# Designing a minibinder against RsfS

Our target is the bacterial ribosomal silencing factor RsfS.

Target sequence: MEEIKKVVELLDEKKGEDIKIIDVEGISPITDYMIIASAETQKHARTMAENVKVKMKKDLGVNCEHLDGYDNGEWIIMDYFDFLVHIFLKNTREFYDIENLYRDSKEVAIND

Starting binder: MKKEEKIELKRKAYKVLDNLYKTEDFDEEEIEYIEDAKPKMLMLLEFYYQDDESYEEFKKKLSSKELKIAEKYVDYVLEQ

Modelled complex:
């Protein structure tokens, strides 16, 4: 939770919107948690991802294991092994609506 | 899935995504699409393992061309 809370702070620091945490333990074959945030532009999404990557390493010594979609910027996935960070353009997030595909998951309160 | 199985699945998925040119099973157009849409590839694989309903719902958000390529990626990873 310390790492997840740090990521949320870093997304918020760069004005990420509608930040949500989903507990997908026992549901997802690839991770335990998903952090999902919206960006207004592709450049904004890339800025958010860069802030997370740089400061997670700088402040906690935690490396991003894999980064996909950065150059495109419409949908970026950052893999931190136990959790994924999804950074979407607003319209891309609404269209794919992946959150709805986890109907049996639990949303995690950010202030935890 | 067990922790070890999740790790192995993700390792296979990333190995394919990072080495598309080396597999020789994807043509230039397919590689170009996948390189621009890696999150879609990974998430189709995610929903494939999750349940049939989520898999079918996610597929509906892909065009026929996108779906053909994405399913080929998923099938390829599953065979590794």
């Amino acid at each position: 939770m310390e790492e997840i809370k740090k990521v949320v702070e870093l997304l918020d620091e760069k004005k990420g919107e509608d930040i949500k945490i989903i507990d997908v333990e026992g549901i997802s074959p690839i991770t335990d948690y998903m952090i999902i945030a919206s960006a207004e532009t592709q450049k904004h999404a890339r800025t958010m991802a860069e802030n997370v990557k740089v400061k997670m390493k700088k402040d906690l010594g935690v490396n991003c294991e894999h980064l996909d979609g950065y150059d495109n910027g419409e949908w970026i996935i950052m893999d931190y092994f136990d959790f994924l960070v999804h950074i979407f353009l607003k319209n891309t997030r609404e269209f794919y609506d992946i959150e709805n595909l986890y109907r049996d998951s639990k949303e995690v309160a950010i202030n935890d | 899935m067990k922790k070890e199985e999740k790790i192995e699945l993700k390792r296979k998925a990333y190995k394919v995504l990072d080495n598309l040119y080396k597999t020789e099973d994807f043509d230039e157009e397919e590689i170009e699409y996948i390189e621009d849409a890696k999150p879609k590839m990974l998430m189709l694989l995610e929903f494939y393992y999750q349940d049939d309903e989520s898999y079918e719902e996610f597929k509906k958000k892909l065009s026929s061309k996108e779906l053909k390529i994405a399913e080929k990626y998923v099938d390829y990873v599953l065979e590794q």

Every structure and outcome here is computed, and none has been confirmed by experiment.

## Round 1: L17M

We begin in the binder's first helix, where Leu17 grazes the target's Asp68. If we apply L17M, predicted binding goes up. Methionine brushes the target's His66 too, and its flexibility may suit this edge, though such light contacts explain little. We keep it.

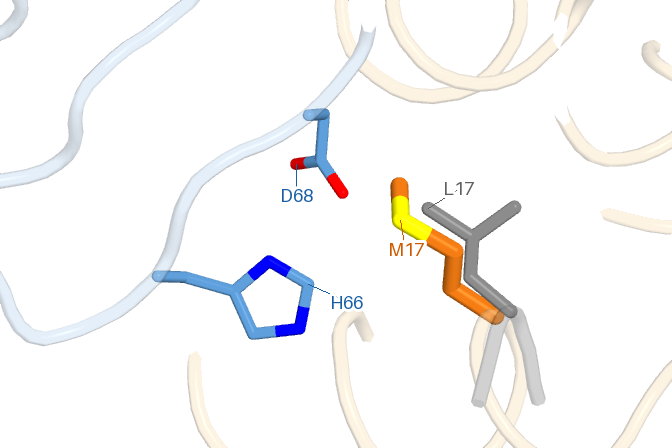
L17M beside the target's His66 and Asp68, with the old side chain gray, the new one orange and target residues blue. Here and below, any dashes link polar atoms that lie close in one sampled model; the text counts only contacts that most of the models share.

## Round 2: K61D

Lys61, in the binder's third helix, rests on the target's Phe95 and Tyr96 and hydrogen-bonds to their backbone. What K61D does, basically, is reduce predicted binding. Aspartate still touches both residues but loses the bonds, and its charge may be unwelcome near the target's Asp97. Lysine stays.

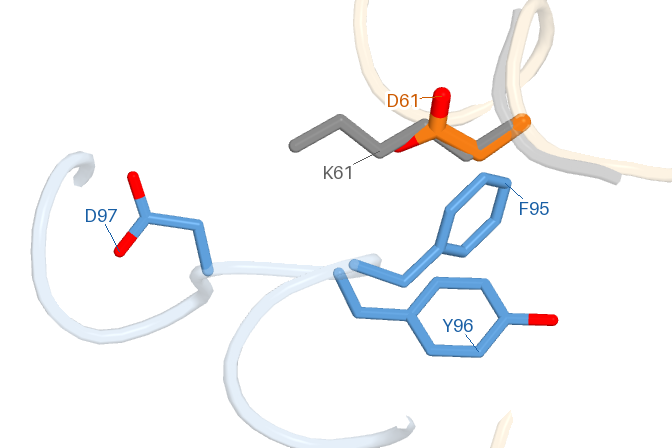
K61D with the target's Phe95, Tyr96 and Asp97.

## Round 3: E46A

Glu46, in the binder's second helix, hydrogen-bonds to the target's Ser28 and Tyr102 and touches Ile30. Following E46A, the binder is expected to bind about as strongly as before. Alanine gives up both bonds and lies against the target's Pro29 and Ile30, so the bonds look dispensable in this design. We retain glutamate.

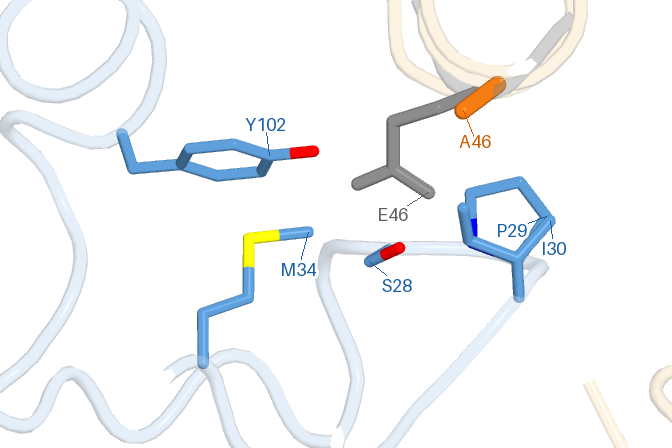
E46A with the target's Ser28, Pro29, Ile30 and Tyr102.

## Round 4: P39H

The binder's Pro39, in the second helix, nestles among the target's Asp68, Gly69, Trp75 and Ile77. Predicted binding for P39H seems weaker than for the best design so far. Histidine reaches only the last two, suggesting that compact proline fits better. Proline stays.

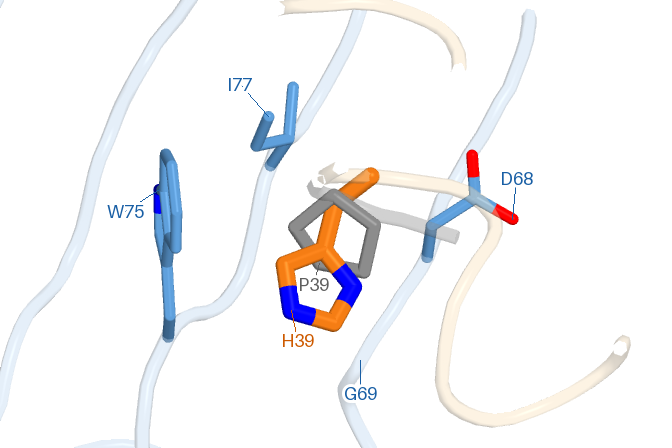
P39H with the target's Asp68, Gly69, Trp75 and Ile77.

## Round 5: Q50M + E57T

The binder's Gln50 touches the target's Ile27 and hydrogen-bonds to Tyr102, while its Glu57, in the third helix, meets the target's Leu101. Q50M + E57T makes predicted binding stronger. Methionine lies against Ile27 and Tyr102, and threonine still meets Leu101. Less polar side chains plausibly suit this greasy patch, though we can't divide the credit. Both carry forward.

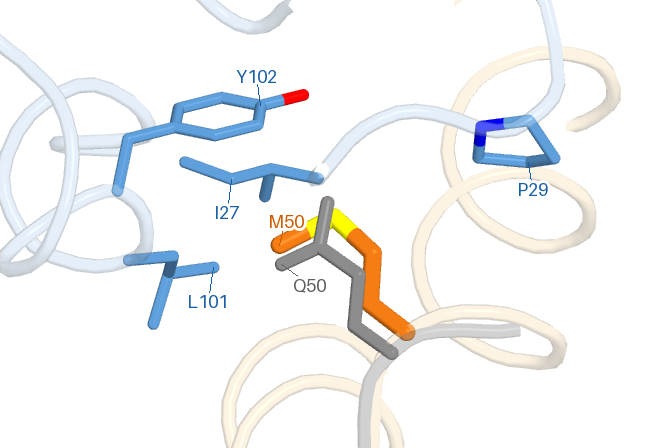
Q50M with the target's Ile27, Pro29, Leu101 and Tyr102.

## Round 6: L9V + Y14N + P39W + M43Y

In the first helix, the binder's Leu9 touches the target's Pro29, and its Tyr14 meets His66 and hydrogen-bonds to Asp79. In the second, its Pro39 and Met43 share the target's Trp75 and Ile77. If we apply all four changes, predicted binding falls sharply.

Valine keeps its contact, and both new aromatics find hydrogen bonds. But asparagine loses hold of the target, and the binder's Lys10 loses its salt bridge to Asp79. Those losses may outweigh the gains. We keep none.

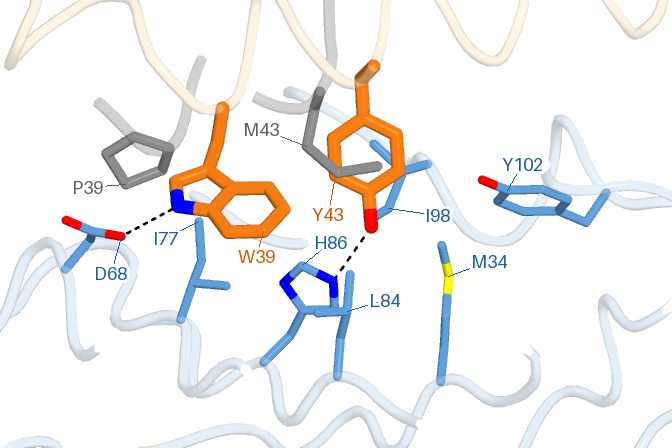
M43Y and P39W with the target's Met34, Asp68, Ile77, Leu84, His86, Ile98 and Tyr102.

## Round 7: Y49V

Tyr49, late in the binder's second helix, leans on the target's Pro29. What Y49V does is leave predicted binding about where it was. Valine makes the same contact, so a small nonpolar group apparently suffices. We stay with tyrosine.

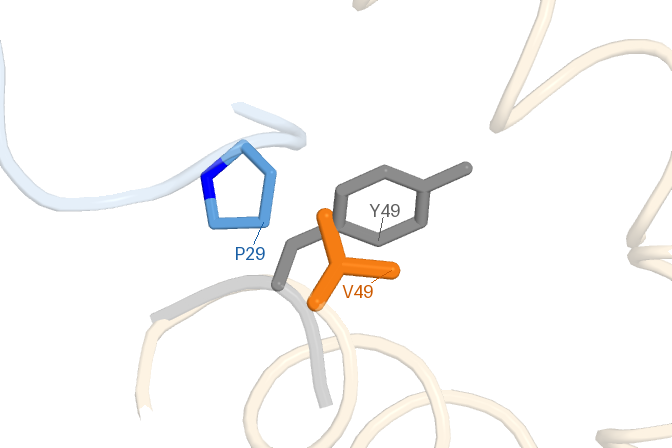
Y49V beside the target's Pro29.

## Round 8: D36N + M43S + E46I + M50I

Along the binder's second helix, Asp36 touches the target's Asn72; Met43 covers Trp75, Ile77 and His86; Glu46 bonds to Ser28 and Tyr102; and Met50 meets Ile27 and Tyr102. Following these changes, the binder is predicted to bind far more weakly.

Serine reaches only Trp75, asparagine hardly meets Asn72, and Ile46 cannot make glutamate's bonds, while Ile50 keeps methionine's partners. Lost packing and lost bonds could both contribute. We discard the set.

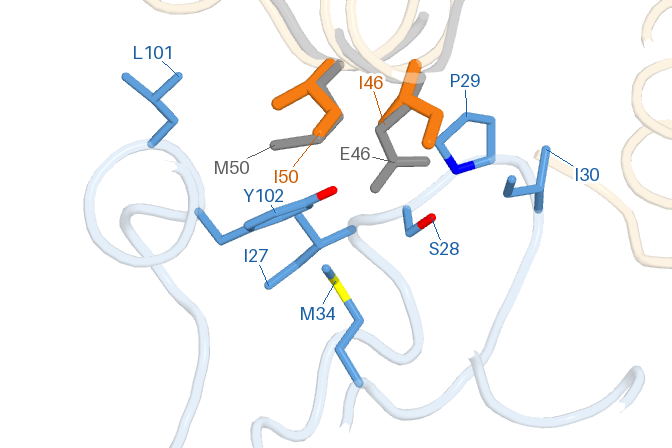
E46I and M50I with the target's Ile27, Ser28, Pro29, Ile30 and Tyr102.

## Round 9: E46A + S54A

The binder's Glu46 still bonds to the target's Ser28 and Tyr102, and its Ser54, in the third helix, skims Leu101. Predicted binding for E46A + S54A seems far below that of the best design so far. Ala54 skims Leu101 just as serine does, so suspicion falls on the missing glutamate bonds. Neither change stays.

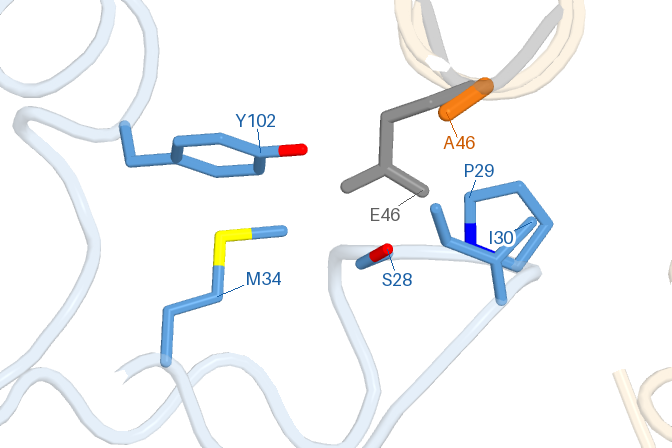
E46A with the target's Ser28, Pro29, Ile30 and Tyr102.

## Round 10: E46A

Now we change only the binder's Glu46, the partner of the target's Ser28 and Tyr102. E46A makes predicted binding much weaker, so it can account for round 9 by itself. Alanine again touches only Pro29 and Ile30.

Why the difference from round 3? There, the binder has Gln50, which can also hydrogen-bond to Tyr102. Methionine cannot stand in that way, which may leave Glu46 more important, although position 57 differs too. Glutamate stays.

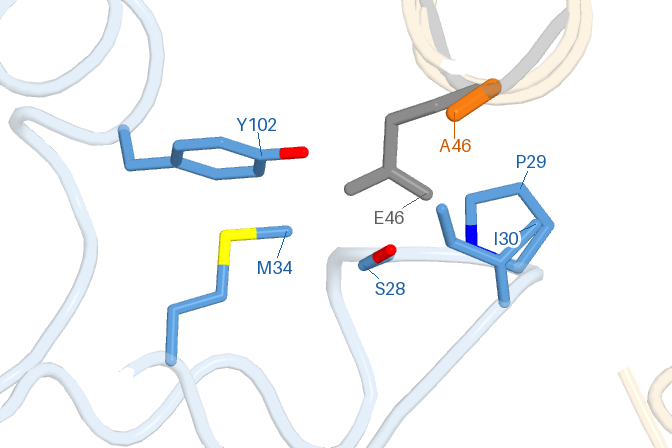
E46A with the target's Ser28, Pro29, Ile30 and Tyr102.

## Round 11: F47E + E66G

Phe47, in the binder's second helix, sits against the target's Ile98, Leu101 and Tyr102, while Glu66, in its fourth, grazes Tyr96. If we apply F47E + E66G, predicted binding drops steeply. Glu47 bonds to Tyr102 but loses Ile98, and glycine makes no lasting contact. A charge on this hydrophobic patch is probably costly, and glycine may loosen its helix. We keep neither.

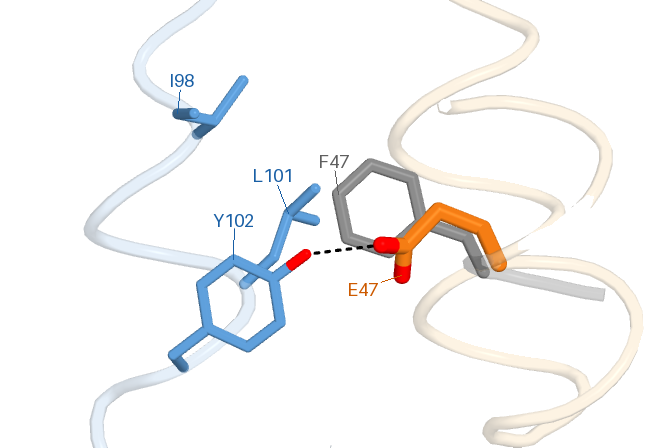
F47E with the target's Ile98, Leu101 and Tyr102.

## Round 12: M17L + E30D + P39T + M50Q

The binder's Met17 brushes the target's His66 and Asp68, and its Glu30 has no steady partner. Its Pro39 sits by the target's Gly69, and its Met50 on Ile27 and Tyr102. What these changes do is greatly reduce predicted binding.

Threonine loses Gly69, glutamine adds a bond to the target's Leu101 backbone, and the other two barely alter their contacts. Disturbing position 39 while reversing two adopted changes may add up. None carries forward.

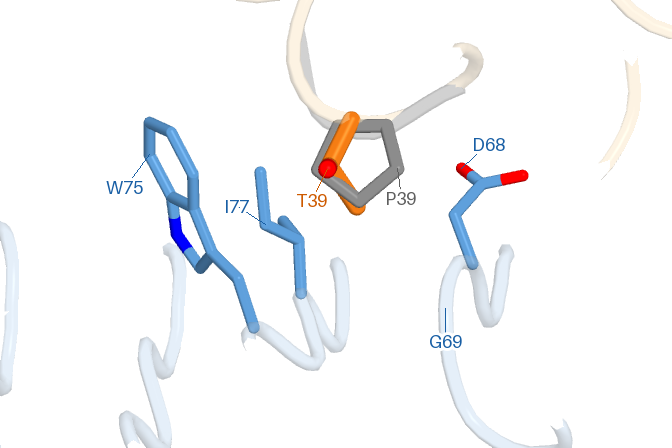
P39T with the target's Asp68, Gly69, Trp75 and Ile77.

## Round 13: P39S + F47Y

The binder's Pro39 touches the target's Asp68, Gly69, Trp75 and Ile77, and its Phe47 covers Ile98, Leu101 and Tyr102. Following P39S + F47Y, the binder is expected to bind more weakly. Serine bonds to Trp75's backbone but loses Asp68 and Gly69, and tyrosine loses Ile98. The new bond apparently cannot repay the lost packing, so we drop both.

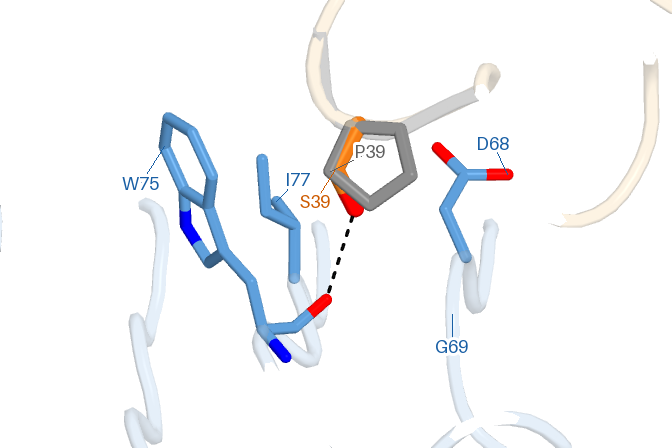
P39S with the target's Asp68, Gly69, Trp75 and Ile77.

## Round 14: K2T + K3R + Y49V + Y73H

Near the binder's N-terminus, Lys3 forms a salt bridge with the target's Asp82. The binder's Tyr49 leans on the target's Pro29, while its Lys2 and Tyr73 have no steady partners. Predicted binding for this variant seems stronger than for the best design so far.

Arginine keeps the bridge and also packs against Asp82, and the binder's Arg11 gains a bridge to the target's Glu65. Valine holds Pro29, while threonine and histidine stay clear. Better pairing with acidic residues may help, but no single change earns the credit. All four carry forward.

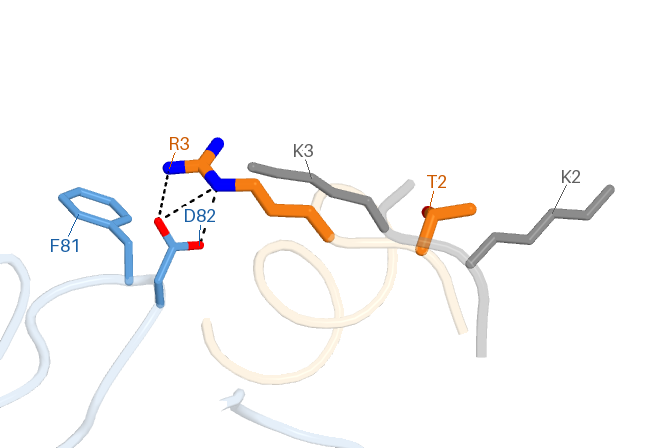
K3R and K2T with the target's Phe81 and Asp82.

## Round 15: L42H

Leu42, in the binder's second helix, lies against the target's Ile30 and Ile77. L42H makes predicted binding weaker. Histidine keeps both contacts, adds the target's Leu84 and bonds to Asp68. Burying a polar ring among greasy residues probably costs more than that returns. Leucine stays.

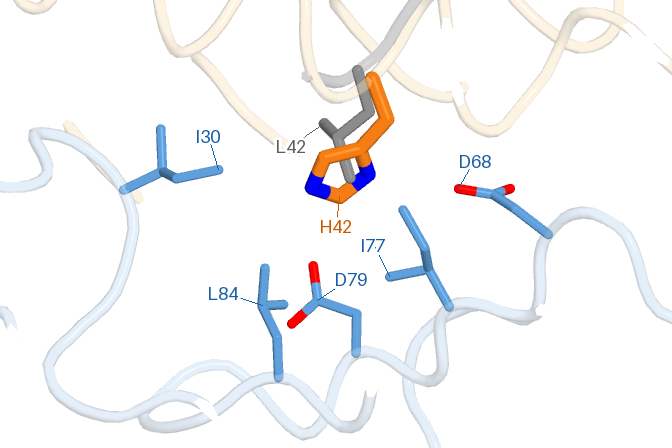
L42H with the target's Ile30, Asp68, Ile77 and Leu84.

## Round 16: M17K + E46A

The binder's Met17 grazes the target's Asp68, and its Glu46 bonds to Ser28 and Tyr102. If we apply M17K + E46A, predicted binding goes down a long way. The binder shifts on the target: lysine bridges to Asp68 and reaches Trp75 and Ile77, while alanine loses contact and the binder's Arg3 leaves Asp82. Losing Glu46 is a likely cause, though lysine may contribute. We keep neither.

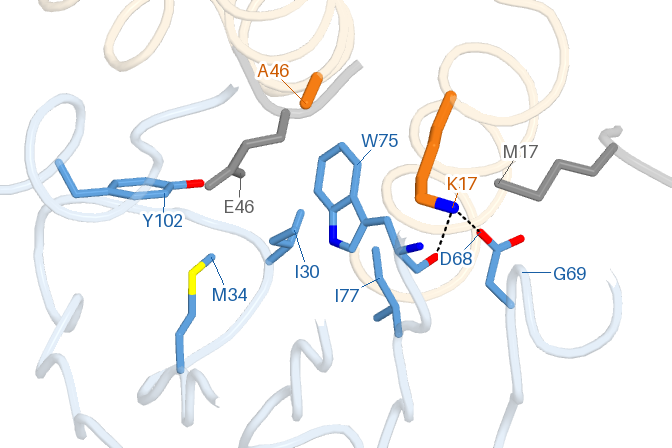
E46A and M17K with the target's Ile30, Asp68, Trp75, Ile77 and Tyr102.

## Round 17: K61M

We return to the binder's Lys61, which hydrogen-bonds to the backbone of the target's Phe95 and Tyr96. What K61M does is leave predicted binding essentially unchanged. Methionine packs against both without the bonds, suggesting that aspartate's trouble in round 2 is its charge or short reach. We retain lysine.

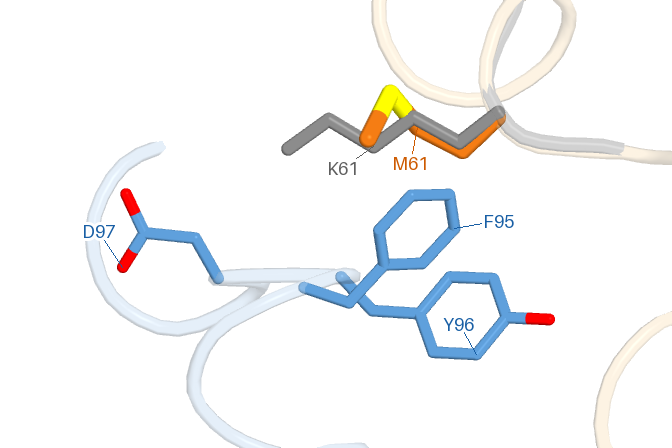
K61M with the target's Phe95, Tyr96 and Asp97.

## What RsfS wants from a binder

The best design overall comes from round 14 and carries K2T + K3R + L17M + Y49V + Q50M + E57T + Y73H. It is predicted to bind far better than the starting binder, with a confidently modelled interface.

Final binder: MTREEKIELKRKAYKVMDNLYKTEDFDEEEIEYIEDAKPKMLMLLEFYVMDDESYETFKKKLSSKELKIAEKHVDYVLEQ

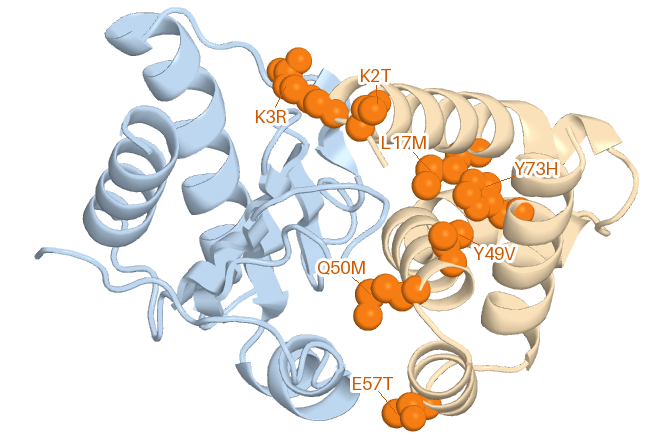
The final complex, with the target pale blue, the binder pale orange and changed side chains as orange spheres.

The predictions favor a largely nonpolar second helix. The binder's compact Pro39, with Leu42 and Met43, covers the target's surface around Trp75 and Ile77, while its Phe47 and Met50 flank the target's Tyr102. Alongside Met50 and Thr57, they strongly favor Glu46 bonding to the target's Ser28 and Tyr102.

In the first helix, the favored design sets Arg3, Lys6, Lys10 and Arg11 against the target's Asp82, Asp32, Asp79 and Glu65, with the binder's Tyr14 also holding Asp79, though none of these is tested alone. Methionine is preferred to leucine at binder position 17. Position 49 accepts valine or tyrosine, and 61 accepts long lysine or methionine.

The predictions discourage replacing the binder's Pro39, putting aspartate at 61, and trading nonpolar packing at 42, 43 or 47 for polar groups, even when a new hydrogen bond comes with the trade.